# Reworking a nanobody against a DUF6922 domain-containing protein

The nanobody was modelled on a mostly helical face of the target, where greasy side chains lay beside several positively charged ones. The target was a DUF6922 domain-containing protein from Marinilabiliaceae. All structures and all outcomes here were computed, not measured: each effect on binding was judged from how a structure prediction model scored the interface.

Target sequence: MNTEAAKIRPNVSRRAFWDIDYNTIDWENNSQYLIIKVIERGKLQDLFELIKYYGKEKIKKELIGAQKLPQRTFDFARTYFAVNKEDFQCSISRL

Starting nanobody sequence: QVQLQESGGGLVQAGGSLRLSCAASGRAVSDFNVGWFRQAPGKEREFVAAITALGGITKYVDSVKGRFTISRDNSKNTVYLEMNSLKPEDTAVYYCGANDYVVYDSPDPNDYDYWGQGTQVTVSS

Here is the predicted structure of the unmutated complex.
Amino acid sequence: MNTEAAKIRPNVSRRAFWDIDYNTIDWENNSQYLIIKVIERGKLQDLFELIKYYGKEKIKKELIGAQKLPQRTFDFARTYFAVNKEDFQCSISRL
Amino acid sequence: QVQLQESGGGLVQAGGSLRLSCAASGRAVSDFNVGWFRQAPGKEREFVAAITALGGITKYVDSVKGRFTISRDNSKNTVYLEMNSLKPEDTAVYYCGANDYVVYDSPDPNDYDYWGQGTQVTVSS
């Protein structure tokens, strides 16, 4: 049985995390925030690494369930996951 | 590495049309956000239009909205800028730039990592 301990951390670059201590990131307990950071400031390869780590369905659920999303992240999520504006819980932030 | 080559520039009268091409080689253009920028003599390179890699989201500078259209043809590995109703103010060297960020609609040329060599567009009165 694979445990969460075997899933230590995704191979994601530091690019999106310029404003926090990269080495202390808790990937298990901050998924929504970290997903948004990668979409806003990361590279495409970083998104693919998050998909390997979290799964595409978890990323989708985190984005549509967020109470606030930056406009660019909202537009990306709507298009990439083929979801309607009405499926989101958020107000759009102007970040 | 990706290499970009612009083409389609030339001399055109005001009110005319041109279609610029940004042909990619080395990597698939579908892996990149692509932006068109332009630079007139003595001026800084300014944003014109962009299309994102994922989702095909487009953005334009206000002065070209309704006149210019950016598009992507992955089968030809090329991004286009269709320019209609051209004005003398559109005269510039046009550059395509690319980056591989997730979502990118910034007008800042410093956020683009790869550039073509440019194609001249001259719009006469």

Residues were numbered sequentially along each chain. On the target, Val38, Ile39, Leu44, Leu47, Phe48 and Phe76 supplied most of the greasy surface, with Thr79 and Tyr80 at one edge. Arg15, Lys43 and Arg72 brought positive charge, and Glu40 a negative one.

The starting binder met this surface mainly through CDR3. Its Val102 packed against target Ile39, Lys43, Leu47 and Phe76, while its backbone hydrogen-bonded to the backbone of Gly42. Asp100 made a backbone hydrogen bond with Leu44, Tyr101 lay against Arg15 and Lys43, Val103 touched Arg72 and Phe76, and Asp105 formed a salt bridge with Arg72. From CDR2, Leu54 packed on Leu44 and Phe76.

## D31L and G55L

Together, D31L in CDR1 and G55L in CDR2 were predicted to strengthen binding to the target, and this mutant became the current lead. Asp31 had only grazed target Leu44; Leu31 grazed Leu44 and Phe48. Gly55 had made slight contact with Thr79, whereas Leu55 packed on both Thr79 and Phe76. Elsewhere, Asp100 gained a salt bridge with Arg15 and Leu54 gave up its contact with Phe76. Added greasy surface probably helped, but the pair was tested together, so neither substitution could be credited alone.

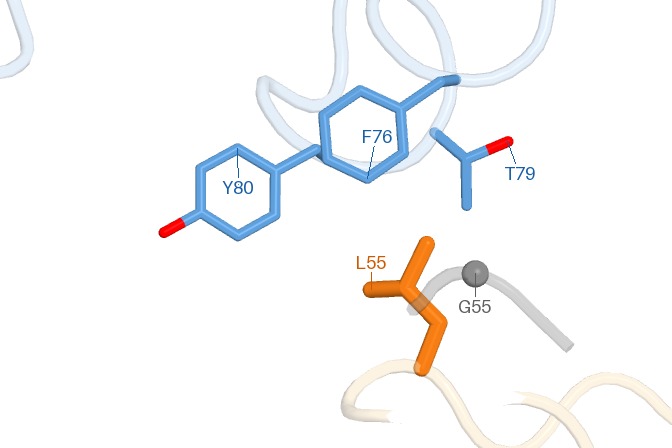
Close-up of G55L, with the old side chain in gray, the new one in orange and target residues Phe76, Thr79 and Tyr80 in blue. These views use one predicted model apiece and draw its polar contacts as dashes; a bond that most other predictions lack is treated as absent in the text.

## V102L

It was V102L in CDR3 that was evaluated next, and the resulting mutant was predicted to be a far looser binder of the target than the current lead, which was kept. Val102 had touched target Ile39, Lys43, Leu47 and Phe76, with its backbone bonded to Gly42. With leucine there, the model found no placement it trusted, so the new contacts could not be read. Leucine is just as greasy but larger, which suggests that room at this spot was limited.

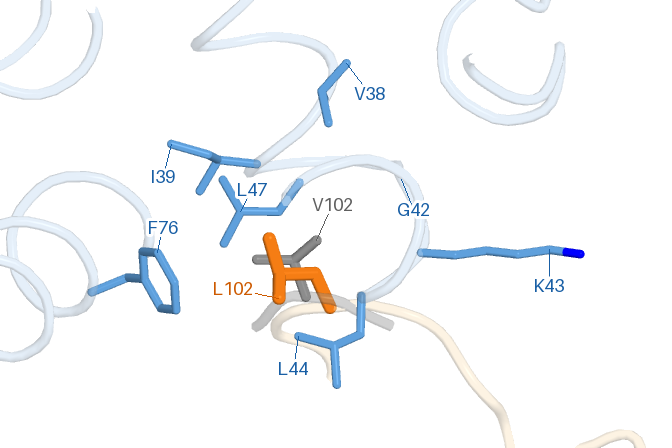
Close-up of V102L among target residues Val38, Ile39, Gly42, Lys43, Leu44, Leu47 and Phe76.

## L54V

Regarding the target, the L54V mutant was predicted to be a worse binder than the current lead, so Leu54 stayed. In the lead, this CDR2 leucine packed on target Leu44 and Phe48. Val54 kept Leu44 but lost Phe48. Valine is the shorter side chain, and the lost greasy contact was a likely reason for the decline.

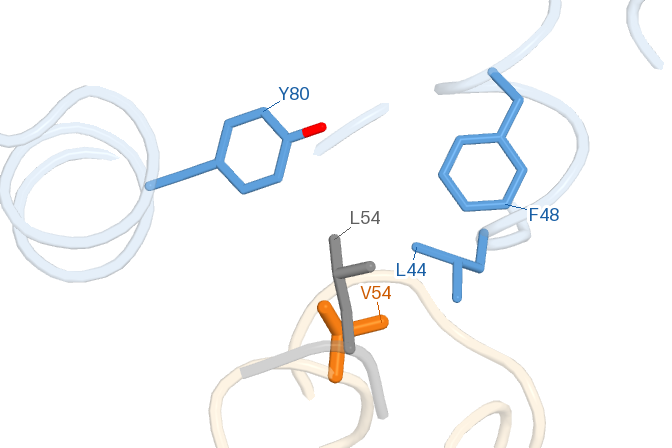
Close-up of L54V with target residues Leu44, Phe48 and Tyr80.

## Y101W

Predicted binding verdict for Y101W in the binder's CDR3: steady, at about the level of the current lead, which was not replaced. Tyr101 had packed on target Arg15, and Trp101 did the same. The neighboring Asp100 lost its salt bridge with Arg15. One large aromatic side chain had taken the place of another, which may be why little changed.

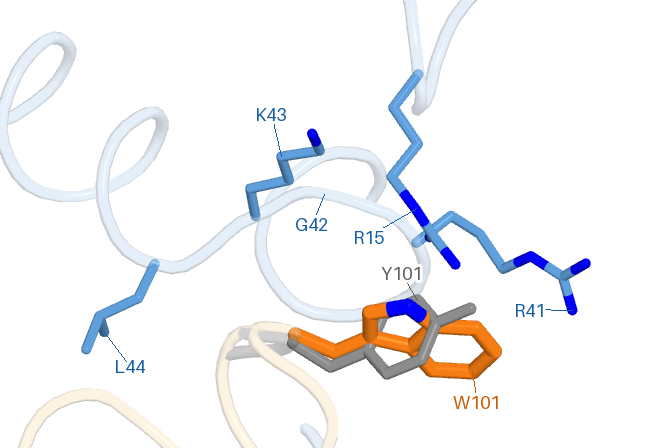
Close-up of Y101W with target residues Arg15, Arg41, Gly42, Lys43 and Leu44.

## L55I

L55I in CDR2 was predicted to leave binding to the target about unchanged, and the current lead kept its leucine. Leu55 had packed on target Phe76 and Thr79; Ile55 held both and added Tyr80. In CDR3, Asp100 exchanged its salt bridge with Arg15 for one with Lys43, and Tyr101 gained a hydrogen bond to Arg15. The two side chains are equally greasy and of similar size, which fits the flat result.

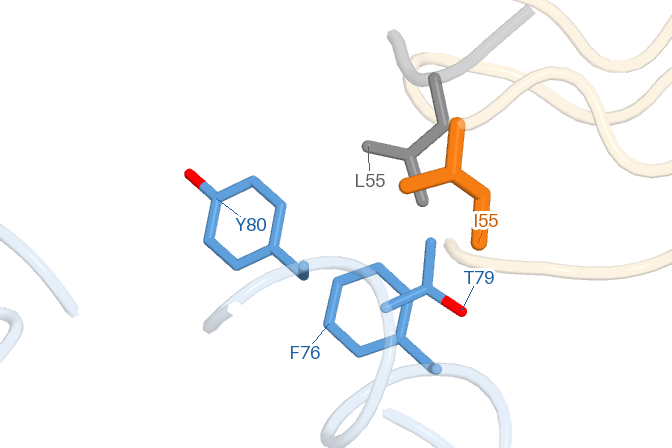
Close-up of L55I with target residues Phe76, Thr79 and Tyr80.

## D100E

It was D100E in CDR3 that was evaluated, and the resulting mutant was predicted to be about as tight a binder of the target as the current lead. Asp100 was retained. It had formed a salt bridge with target Arg15, packed on Lys43 and hydrogen-bonded through its backbone to the backbone of Leu44. Glu100 preserved the last two contacts but not the salt bridge. Tyr101 gained a hydrogen bond to Arg15, while Leu54 lost Phe48. Glutamate carries the same charge on a longer side chain, and the surviving contacts may have been enough to hold the prediction level.

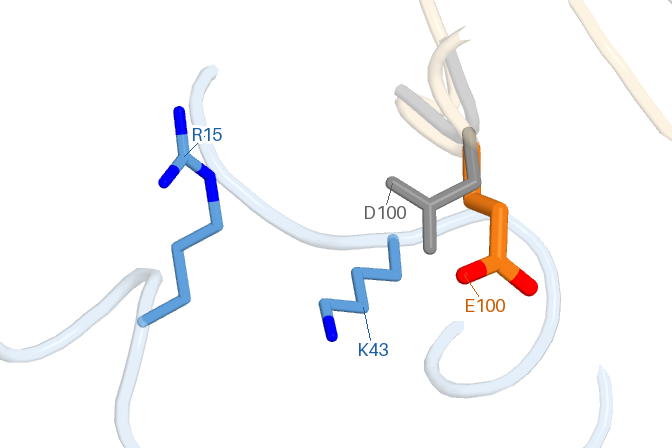
Close-up of D100E with target residues Arg15 and Lys43.

## V103T

Regarding the target, the V103T mutant was predicted to be about as good a binder as the current lead, which remained in place. Val103, in CDR3, had packed on target Arg72 and Phe76. Thr103 kept Arg72 and lost Phe76, and Asp100 lost its salt bridge with Arg15. Threonine is close to valine in size though more polar, so this position appeared to tolerate some polarity.

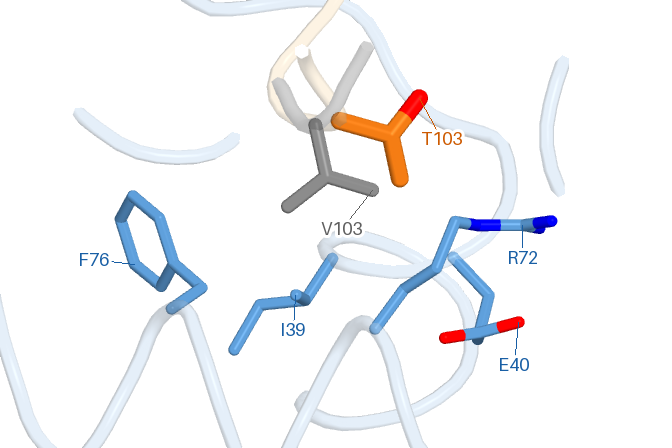
Close-up of V103T with target residues Ile39, Glu40, Arg72 and Phe76.

## V102D

Predicted binding verdict for V102D in the binder's CDR3: much worsened, and the current lead kept Val102. That valine sat against target Ile39, Lys43, Leu47 and Phe76. For Asp102 the model gave no placement reliable enough to describe. A negative charge is poorly suited to a largely greasy setting, and the nearby Lys43 evidently did not offset that in the prediction.

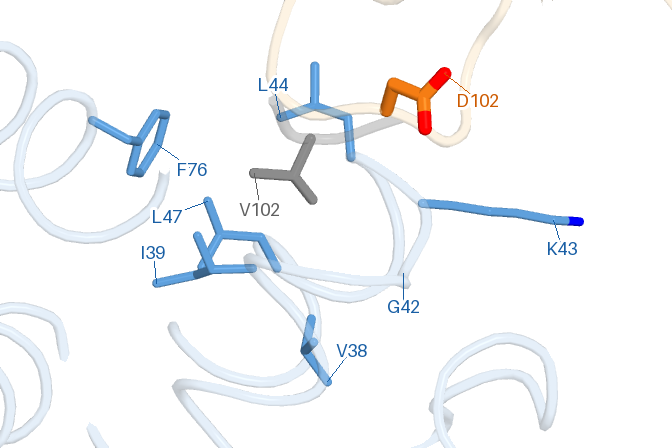
Close-up of V102D, laid onto the earlier design's pose, with target residues Val38, Ile39, Gly42, Lys43, Leu44, Leu47 and Phe76.

## L54F and V102T

Combined, L54F in CDR2 and V102T in CDR3 were predicted to weaken binding to the target greatly, and neither was carried forward. Leu54 had packed on target Leu44 and Phe48, and Val102 on Ile39, Lys43, Leu47 and Phe76. Neither new side chain could be placed with confidence. Phenylalanine is bulkier than leucine and threonine more polar than valine; either change could have done harm, and the pairing did not show which one did.

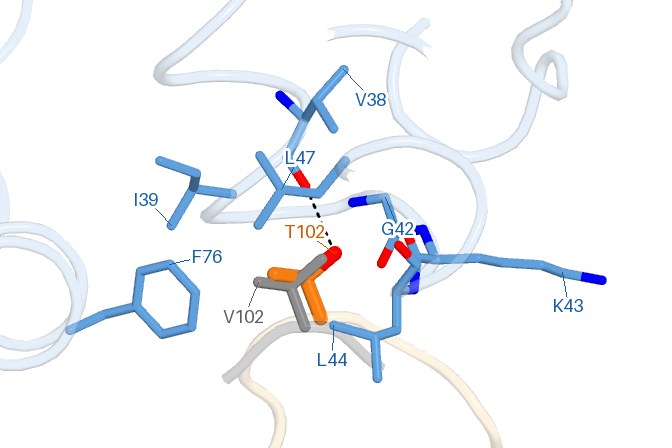
Close-up of V102T with target residues Val38, Ile39, Gly42, Lys43, Leu44, Leu47 and Phe76.

## L54I and V103G

It was the pair L54I, in CDR2, and V103G, in CDR3, that was evaluated, and the resulting mutant was predicted to be a looser binder of the target than the current lead. Both original residues were kept. Leu54 had met target Leu44 and Phe48, and Val103 had met Arg72 and Phe76. The model was unsure where either replacement sat. Glycine has no side chain with which to replace valine's contacts, a plausible cost, but L54I may have contributed as well.

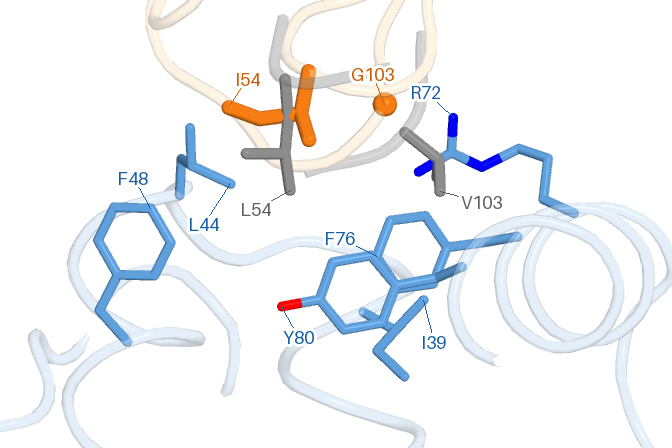
Close-up of L54I and V103G with target residues Ile39, Leu44, Phe48, Arg72, Phe76 and Tyr80.

## V102E

Regarding the target, the V102E mutant was predicted to be a far worse binder than the current lead, which again kept its CDR3 valine. Val102's contacts with target Ile39, Lys43, Leu47 and Phe76 had no readable counterpart, because Glu102 was not placed reliably. Glutamate is both charged and larger than valine, and either property could be unwelcome beside so many greasy side chains.

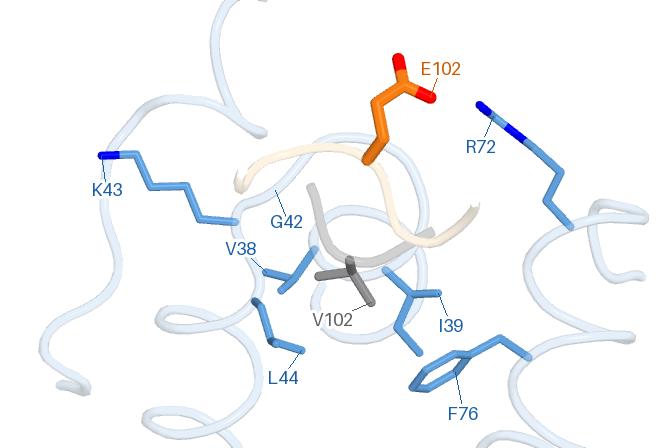
Close-up of V102E, laid onto the earlier design's pose, with target residues Val38, Ile39, Gly42, Lys43, Leu44, Arg72 and Phe76.

## L31D and D100A

Predicted binding verdict for L31D in CDR1 together with D100A in CDR3: much worsened, so the current lead held on to Leu31 and Asp100. Leu31 had only grazed target Leu44 and Phe48. Asp100 had formed a salt bridge with Arg15, packed on Lys43 and bonded through its backbone to Leu44. Neither replacement had a trustworthy position. Alanine removed a negative charge near two positive residues, while L31D restored the starting aspartate; their separate effects remained unknown.

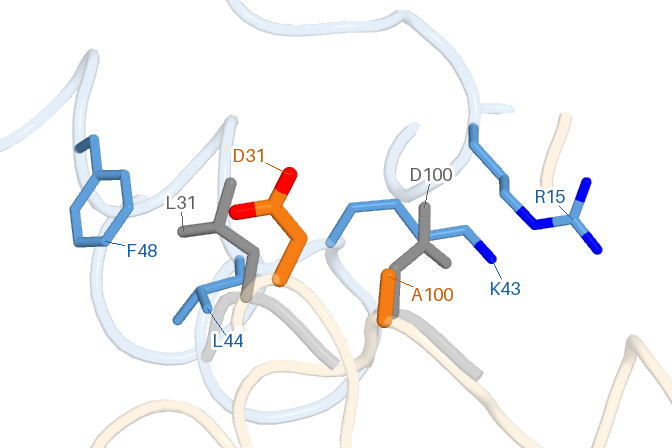
Close-up of D100A and L31D with target residues Arg15, Lys43, Leu44 and Phe48.

## Y101M

Y101M in CDR3 was predicted to leave binding to the target about unchanged, and the current lead was not replaced. Tyr101 had packed on target Arg15, as did Met101. Methionine is not aromatic but is long and fairly bulky, so bulk may have mattered more here than a ring.

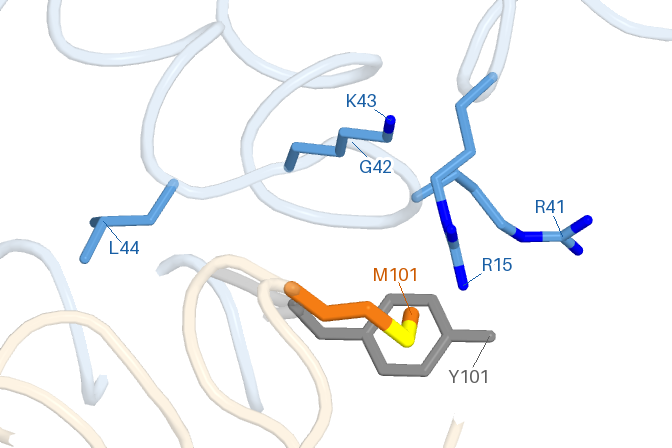
Close-up of Y101M with target residues Arg15, Arg41, Gly42, Lys43 and Leu44.

## D111E

It was D111E, toward the far end of CDR3, that was evaluated, and the resulting mutant was predicted to be a tighter binder of the target than the current lead. It became the new lead. Neither Asp111 nor Glu111 made a steady contact with the target. Elsewhere, Tyr101 gained a hydrogen bond to Arg15 and Asp100 lost its salt bridge with the same residue. Similar exchanges had accompanied flat results before, so the contacts did not explain this gain.

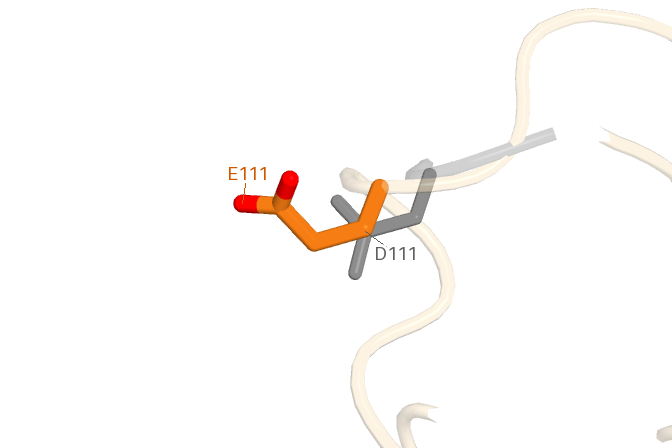
Close-up of D111E, with no target residue close enough to be drawn.

## Y101D

Regarding the target, the Y101D mutant was predicted to be a worse binder than the current lead, so Tyr101 stayed in CDR3. It had packed on target Arg15 and hydrogen-bonded to it. Asp101 formed a salt bridge with Arg15 instead, and Asp100 gained one with Lys43. Aspartate is much smaller than tyrosine, and the new charge pairs apparently did not repay the lost packing.

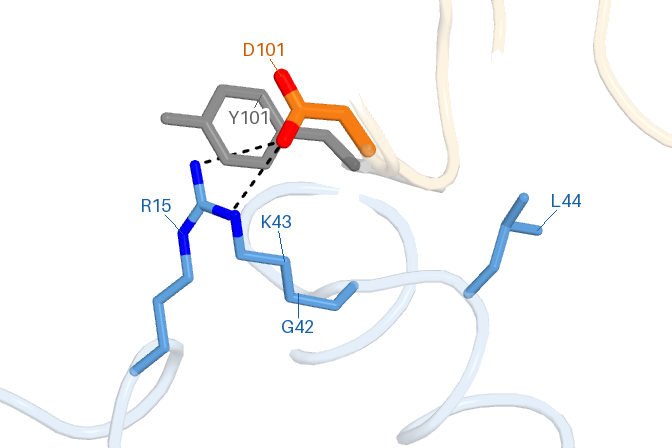
Close-up of Y101D with target residues Arg15, Gly42, Lys43 and Leu44.

## Y104F

Predicted binding verdict for Y104F in the binder's CDR3: greatly improved, and this mutant became the current lead. Tyr104 had only skimmed target Arg72, and Phe104 did no more. Changes appeared at its neighbors: Tyr101 gained packing on Lys43, Val102 on Leu44 and Val103 on Glu40, while Leu54 lost Leu44. The substitution removed a polar hydroxyl and kept the ring. That may have let CDR3 settle more favorably, though the residue's own contacts did not account for so large a gain.

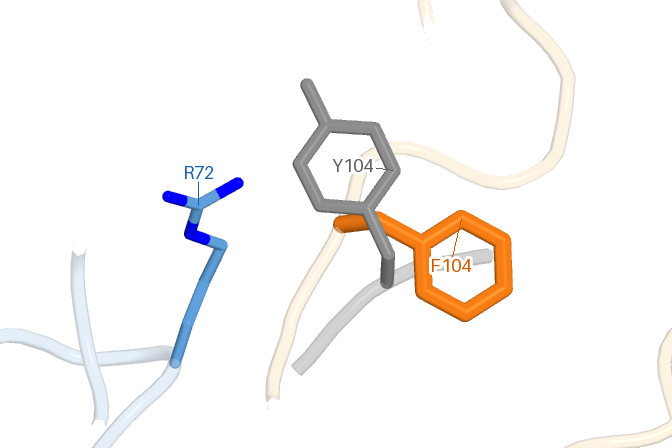
Close-up of Y104F with target residue Arg72.

## V102F

V102F in CDR3 was predicted to weaken binding to the target greatly, and the current lead was kept. Val102 now packed on target Ile39, Lys43, Leu44, Leu47 and Phe76, with its backbone bonded to Gly42. Phe102 received no dependable placement. Phenylalanine is greasy but far bulkier than valine, so size was the likelier problem.

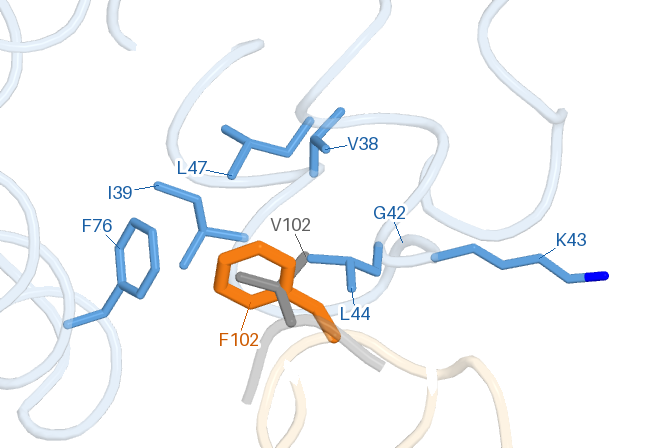
Close-up of V102F with target residues Val38, Ile39, Gly42, Lys43, Leu44, Leu47 and Phe76.

## L31I and V102L

It was L31I in CDR1 with V102L in CDR3 that was evaluated, and the resulting mutant was predicted to be a looser binder of the target than the current lead, which stood. Leu31 had packed on target Phe48; Ile31 only brushed Leu44 and Gln45. Leu102 kept Val102's greasy contacts and the backbone bond to Gly42 but lost Lys43, and Tyr101 lost Lys43 too. Leu54 regained Leu44, and Asp100 gained a salt bridge with Lys43. V102L had also fared badly alone in an earlier lead, which made it a suspect, but L31I could have shared the cost.

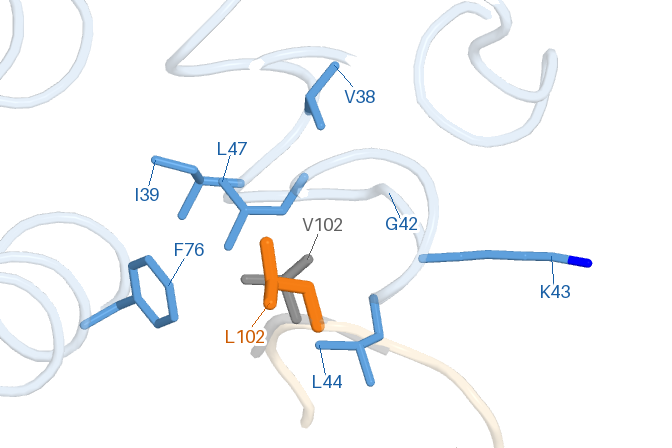
Close-up of V102L with target residues Val38, Ile39, Gly42, Lys43, Leu44, Leu47 and Phe76.

## The final design

The best design carried D31L, G55L, D111E and Y104F, and was predicted to bind far better than the starting nanobody. The model was confident of its interface.

Final nanobody sequence: QVQLQESGGGLVQAGGSLRLSCAASGRAVSLFNVGWFRQAPGKEREFVAAITALLGITKYVDSVKGRFTISRDNSKNTVYLEMNSLKPEDTAVYYCGANDYVVFDSPDPNEYDYWGQGTQVTVSS

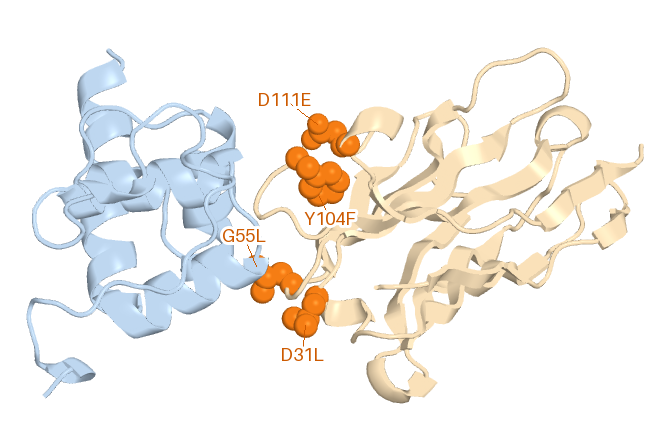
The whole final complex, with the target in pale blue, the binder in pale orange and the side chains that differ from the start shown as orange spheres.

## What this target wants from a binder

The predictions favored a compact, greasy side chain at the center of CDR3. Val102 sat among target Ile39, Lys43, Leu44, Leu47 and Phe76, and no replacement matched it. Larger greasy residues and acidic ones fared badly; threonine did too, though only alongside L54F.

Around that center, the demands differed. Position 101 favored a bulky side chain against Arg15: tyrosine, tryptophan and methionine were about equal, while aspartate was worse despite its salt bridge. Position 100 accepted either acid, and the salt bridge with Arg15 was dispensable; losing the acid looked risky, but was tried only with L31D. Position 103 accepted valine or threonine, while glycine was doubtful, having been tested only with L54I.

In CDR2, leucine was the best choice found at position 54, facing Leu44 and Phe48. Leucine or isoleucine served equally at 55, near Phe76 and Thr79. Leucine at 31 belonged to a favorable pair, but its own share was never isolated.

Finally, the predictions favored phenylalanine at 104 and glutamate at 111, although neither gain could be read from direct contacts. Residues beside an interface therefore deserve testing too. What to avoid was clearest at the center: extra bulk or negative charge at position 102.